Substitutions in an antibody Fv against a CHCC-type zinc finger

The site on this zinc finger CHCC-type domain-containing protein posed a mixed chemical problem. Its loops and strands present aromatic rings and prolines beside lysines and backbone polar groups, so a binder has to cover nonpolar surface while compensating polar atoms for the water they lose.

Target sequence: MTQAIIELLAKDLNPQGGVFCPSPKADMKIWNTHPKVYLDVAHTGEAKCPYCGTVYRLKAGEVVRAGH

Starting Fv: VH: QVQLVQSGAEVKKPGSSVKVSCKASGYTFTDHYISWVRQAPGQGLEYLGIISPELDYPNYNEKFKGRVTITADKSTSTAYMELSSLRSEDTAVYYCAREGDDDYDYSFGMEVWGQGTMVTVSS VL: DVVMTQSPLSLPVTLGQPASISCRSSQSLSGYDGDSELYWFQQRPGQSPRRLIYEASNRDSGVPDRFSGSGSGTDFTLKISRVEAEDVGVYYCMQTLYAPPTFGQGTKLEIK

The two are predicted to dock like this:
Amino acid sequence: MTQAIIELLAKDLNPQGGVFCPSPKADMKIWNTHPKVYLDVAHTGEAKCPYCGTVYRLKAGEVVRAGH
Amino acid sequence: QVQLVQSGAEVKKPGSSVKVSCKASGYTFTDHYISWVRQAPGQGLEYLGIISPELDYPNYNEKFKGRVTITADKSTSTAYMELSSLRSEDTAVYYCAREGDDDYDYSFGMEVWGQGTMVTVSS
Amino acid sequence: DVVMTQSPLSLPVTLGQPASISCRSSQSLSGYDGDSELYWFQQRPGQSPRRLIYEASNRDSGVPDRFSGSGSGTDFTLKISRVEAEDVGVYYCMQTLYAPPTFGQGTKLEIK
């Protein structure tokens, strides 16, 4: 299976510039759930979940400020 | 009854490899991740890595990347962990554990554990 | 890696008395709902670990109600209200919020 890529807007990140996987807003399948993990997206523009391989990527043109 | 049954104890020489099996029963194998944890004698627990059998997608603790390989065989409902270039400090009991609960949110980890496999590395 | 520090490392307890085990993480373990990604395990002598508590305070099915978990952020506690002989073993906390999952060093509970 090709790993999922989820594009994010800046508003989708928490104030520290990250997200959680699985996402609280994602439609997760029962067979593919794993422990909640925090992913830092803001530093490089993307992060990959160490459990399911989902890539969370900041959409081109989005601007993120630390400490929001 | 959910069970994880592991392969038997092994004695290995430094520089060799070991492959431990973990056979799952009592549930749909592809519905849950399998993680691997080890415990050196008299020591605490240490995470090695995890696999999604459905996605066929392993991930490893960086400390062990390059030496550990985790696989799953859907046809036999069996996960495997192979550790290469063995050293004496790799002597430990190796456990597999199933991620997720049967009845609730599957995001909670390590509910069911295998019985453990002792791997002894000595010259 | 997130460091999990347990105290005490050795805990002799008189039967019927309470016991308390502390676990401190090097980073906050709060999830998006305020839930903490903190687990407690019991390992009886010669056995595999058994999960007792998930998300800091939720007791697993079949775990006696004398076990309780509490705490948030970086400071967590496992309490046993009245220690029984079957509670002898090593107790571990674990965090999963930051990869890789990491465990505390363990607390050995024994009857004195």

All structures and effects on binding described here came from computation, not from experiment. Numbering is sequential along each chain. Antibody residues are marked VH or VL, and unmarked residues belong to the target.

1. The first round tried VH Asn59Met, and the modelled interaction got weaker than in the starting design. The asparagine had rested against Pro50. The methionine variant could not be placed reliably, leaving the structural cause unknown.

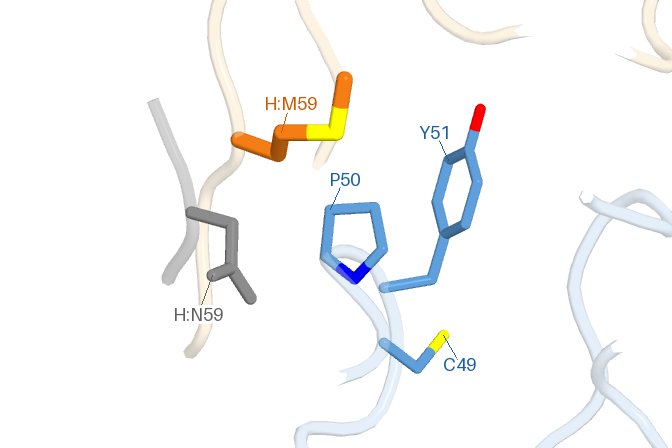
VH Asn59Met near target Cys49, Pro50 and Tyr51, with the old side chain gray, the new one orange and target residues blue. Throughout, dashed lines are the polar contacts of just the one model drawn; the text goes by what most predictions agree on, which may be fewer bonds.

2. With VH Tyr57Trp, VH Glu99Asp and VL Ser30Met, the design was expected to be a weaker binder. VH Tyr57 had covered Lys48, Tyr51, Cys52 and Gly53, while the other two only grazed the target. A bulkier indole may have fitted poorly, but the new geometry was uncertain and no substitution was isolated.

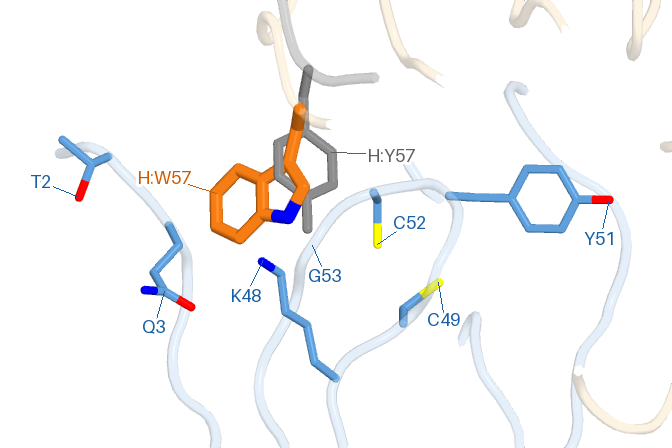
VH Tyr57Trp with target residues including Lys48, Tyr51, Cys52 and Gly53.

3. VL Gly31Asp made the modelled interaction stronger. The glycine in CDR-L1 had scarcely reached Phe20 and Lys36, whereas aspartate lay against both and formed a salt bridge with the lysine. Added surface and complementary charge probably explained the gain. This design became the running best.

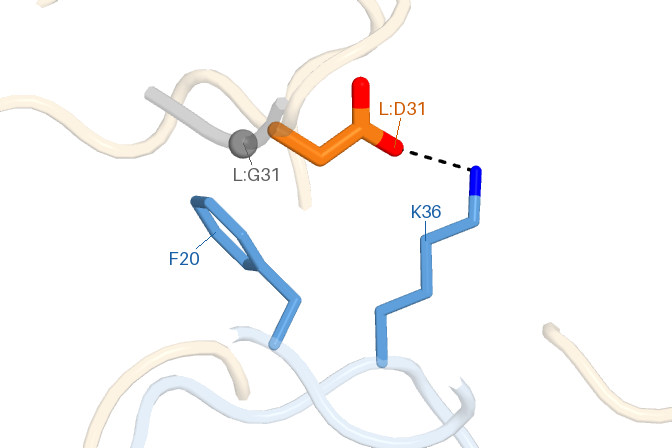
VL Gly31Asp beside target Phe20 and Lys36.

4. Added to that design, VL Glu37Tyr weakened the modelled interaction. Tyrosine kept the glutamate's contact with Lys36 and added a hydrogen bond. Meanwhile, VL Tyr32 lost its contact with that lysine and VL Leu97 gained one. This exchange did not clearly explain the decline.

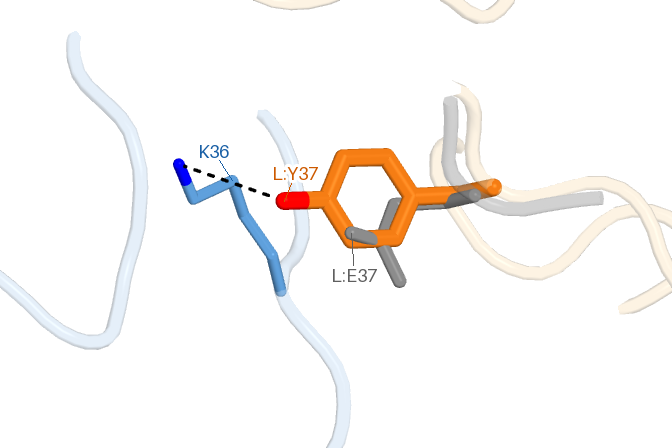
VL Glu37Tyr beside target Lys36.

5. The combination of VH Ser52Arg, VL Ser30Thr and VL Tyr98Phe was expected to give a weaker binder. The serines had brushed Tyr51 and Phe20, respectively, and VL Tyr98 had leaned on Tyr38. No dependable arrangement emerged to show which change mattered.

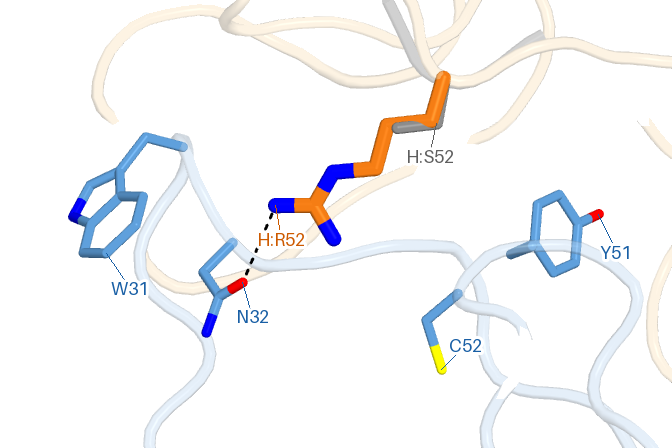
VH Ser52Arg near target Trp31, Asn32, Tyr51 and Cys52.

6. After VH Leu55Phe, VL Asp31Gln and VL Tyr98Phe, the modelled interaction got weaker. VH Phe55 lost the leucine's contact with Cys52, though VL Phe98 still met Tyr38. Neutral VL Gln31 gave up the Lys36 salt bridge and only skimmed Phe20, and neighbouring VL Tyr32 came away from Pro24 and Lys36. Losses on either chain could have contributed.

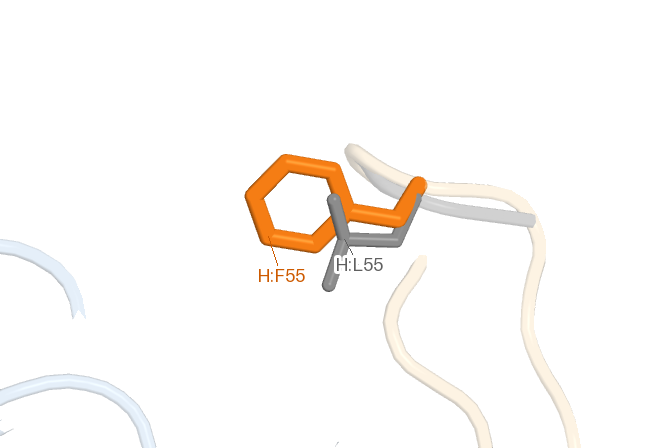
VH Leu55Phe, with the old binder laid onto the new pose and no target residue close enough to draw.

7. VL Tyr39Arg left the modelled interaction essentially unchanged. Both side chains made only glancing contact with Pro35, which suggested that this position contributed little directly. The running best kept tyrosine.

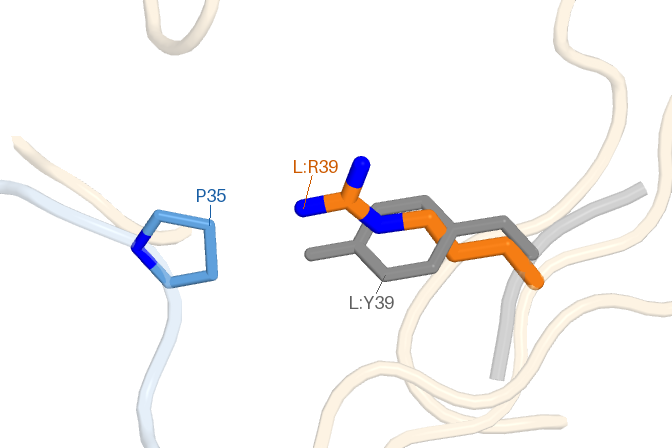
VL Tyr39Arg near target Pro35.

8. The VL Leu97Asp variant was expected to be a weaker binder. In CDR-L3, leucine had nestled against Phe20, Val37 and Tyr38, with a hydrogen bond between its backbone and that of Tyr38. Burying a carboxylate on these largely nonpolar strand residues was probably costly, although the variant's placement was unresolved.

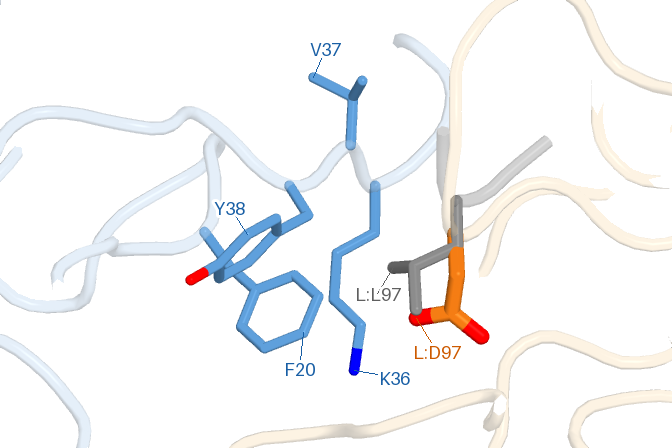
VL Leu97Asp with target Phe20, Lys36, Val37 and Tyr38.

9. With VL Ala99Ser, the modelled interaction got weaker. Alanine had sat against Pro50, but serine only brushed Val37 and Pro50. A hydroxyl was plausibly a poorer partner than a methyl group for the proline's hydrocarbon ring.

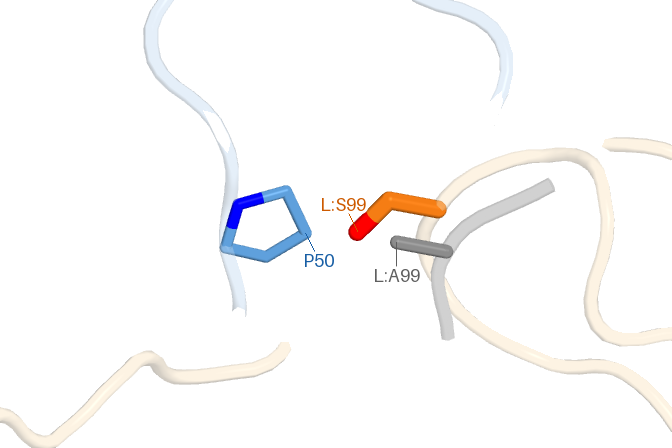
VL Ala99Ser beside target Pro50.

10. Together, VH Tyr106Asp, VH Ser107Gly and VL Tyr32Asp were expected to give about as strong a binder as the running best. The two CDR-H3 positions lost their faint contacts. VL Tyr32 had covered Phe20, Pro24 and Lys36; aspartate kept Phe20 and bridged to Lys36, while VL Asp31 lost its own salt bridge. Elsewhere, VH Tyr33 gained a hydrogen bond to the Tyr51 backbone, and VH Phe108 settled against Thr33 and His34. Gains and losses apparently cancelled, and nothing was carried forward.

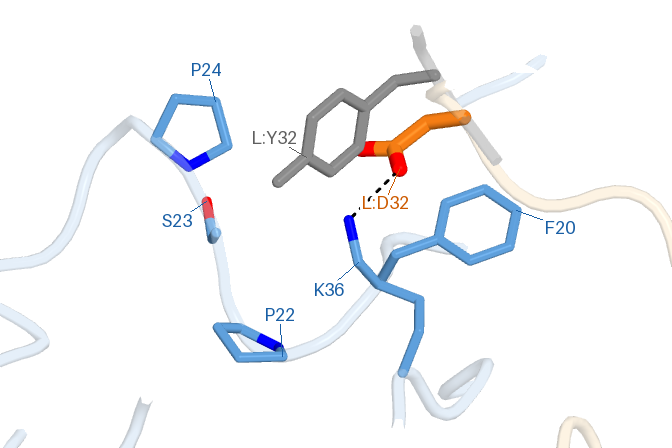
VL Tyr32Asp with target residues including Phe20, Pro24 and Lys36.

11. On its own, VH Ser107Gly weakened the modelled interaction. Serine had lightly touched the stretch from Thr33 to Lys36, and the variant had no trustworthy pose. Glycine may have loosened CDR-H3, a cost perhaps offset by the accompanying substitutions in round 10.

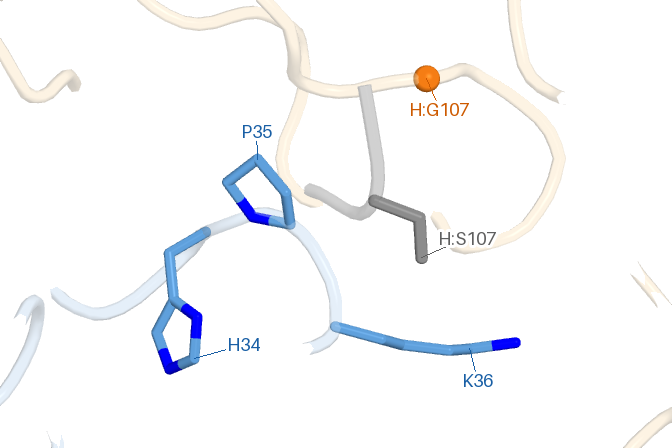
VH Ser107Gly, laid onto the earlier design's pose, near target His34, Pro35 and Lys36.

12. This round combined VH Tyr33Trp, VH Ser52Thr and VH Tyr57Phe, and the result was expected to be a weaker binder. All three original residues had bordered Tyr51, the serine only marginally, and VH Tyr33 also met Thr33 and His34. Similar side chains may not have been interchangeable here, but the new contacts could not be established.

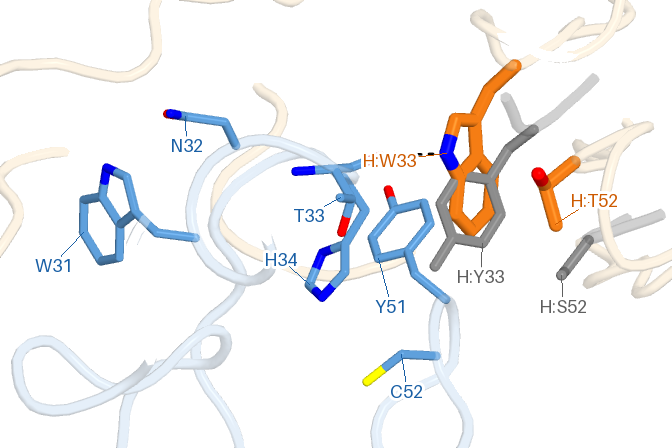
VH Tyr33Trp and VH Ser52Thr with target residues including Trp31, Thr33, His34 and Tyr51.

13. VH Asp31Trp, VH Tyr33Glu and VH Asn59Ile made the modelled interaction far weaker. VH Asp31 had contacted Ile30, VH Asn59 had met Pro50, and VH Tyr33 had spanned Thr33, His34 and Tyr51. Replacing that ring with a charge was one possible cause, but three changes and an uncertain pose prevented attribution.

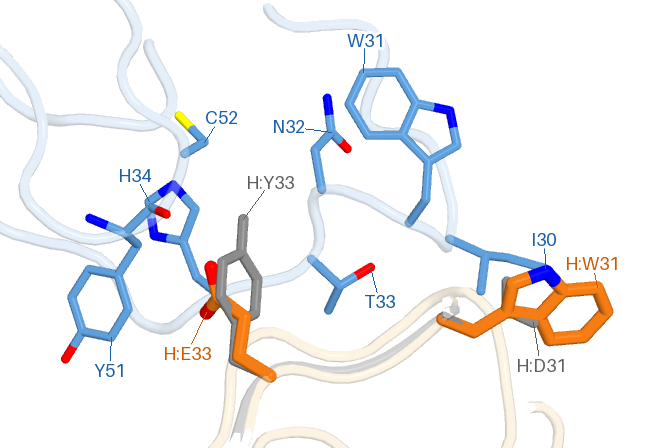
VH Tyr33Glu and VH Asp31Trp, laid onto the earlier design's pose, near target Ile30, Thr33, His34 and Tyr51.

14. The VH Glu54Tyr variant was expected to be a stronger binder. Glutamate in CDR-H2 had found no consistent partner, whereas tyrosine lay against Met1, Ile30 and Trp31. An aromatic ring likely suited this hydrophobic patch better than a carboxylate. The substitution joined VL Gly31Asp in the running best.

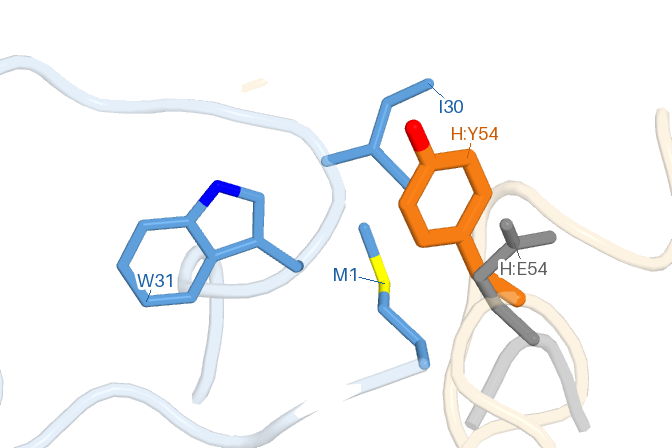
VH Glu54Tyr with target Met1, Ile30 and Trp31.

15. With VH Phe108Tyr, VL Glu37Leu and VL Leu97Ile, the modelled interaction stayed about level. VH Tyr108 lost a marginal contact with Pro35, while VL Leu37 met Lys36 more fully than glutamate had. VL Ile97 retained Phe20 and the backbone hydrogen bond to Tyr38, but lost the packing against Val37 and Tyr38. These effects may have balanced, and the set was not kept.

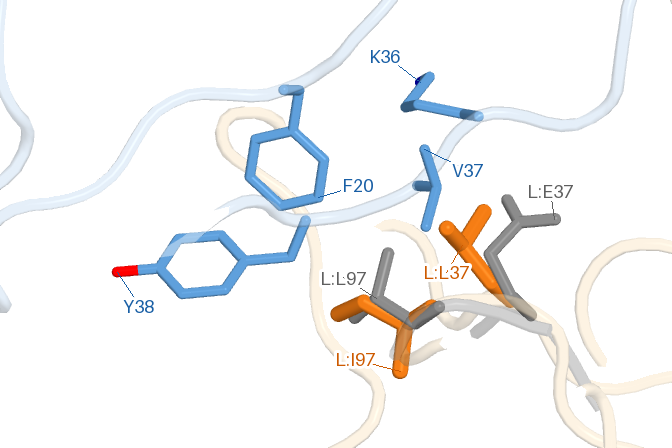
VL Leu97Ile and VL Glu37Leu with target Phe20, Lys36, Val37 and Tyr38.

16. VH His32Tyr, VH Phe108Tyr and VL Ala99Tyr made the modelled interaction far stronger, and all three were kept. Neither VH tyrosine held a steady target contact; previously, the histidine had none and the phenylalanine only grazed Pro35. VL Tyr99 preserved alanine's contact with Pro50 and extended to Tyr51. VH Asn59 also gained a hydrogen bond to the Pro50 backbone, and VL Glu37 a salt bridge with Lys36. The VL ring offered the most direct explanation, but it was never tested alone.

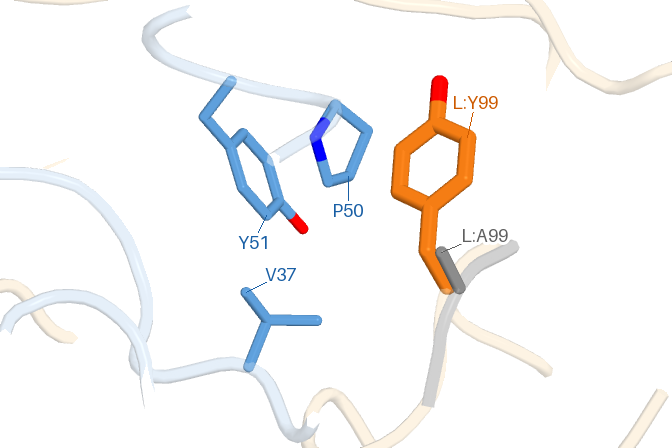
VL Ala99Tyr with target Val37, Pro50 and Tyr51.

The overall best was the round 16 design, carrying VH His32Tyr, VH Glu54Tyr, VH Phe108Tyr, VL Gly31Asp and VL Ala99Tyr. It was expected to be a far stronger binder than the starting Fv, with moderate confidence in the predicted interface.

Final Fv: VH: QVQLVQSGAEVKKPGSSVKVSCKASGYTFTDYYISWVRQAPGQGLEYLGIISPYLDYPNYNEKFKGRVTITADKSTSTAYMELSSLRSEDTAVYYCAREGDDDYDYSYGMEVWGQGTMVTVSS VL: DVVMTQSPLSLPVTLGQPASISCRSSQSLSDYDGDSELYWFQQRPGQSPRRLIYEASNRDSGVPDRFSGSGSGTDFTLKISRVEAEDVGVYYCMQTLYYPPTFGQGTKLEIK

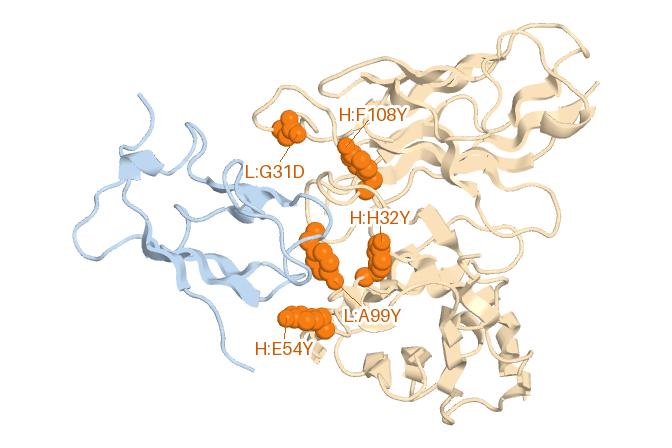
The whole final complex, with the target pale blue, the binder pale orange and side chains that differ from the start as orange spheres.

For this target, the predictions favored broad nonpolar coverage with negative charge around Lys36. The loop containing Pro50 and Tyr51 was held by VH Tyr33, VH Tyr57 and VL Tyr99, supported by aliphatic VH Ile50 and VH Leu55 and a hydrogen bond from VH Asn59. The patch at Ile30 and Trp31 suited an aromatic ring at VH 54. Phe20 and Tyr38 suited a branched hydrophobic residue at VL 97, flanked by VL Tyr32 and VL Tyr98. Lys36 favored aspartate at VL 31, with VL Glu37 as a second partner.

The predictions disfavored aspartate at VL 97, serine at VL 99, tyrosine at VL 37, methionine at VH 59 and, on its own, glycine at VH 107. They also argued for keeping VH Tyr33 and VH Tyr57, although those were only ever replaced in combinations.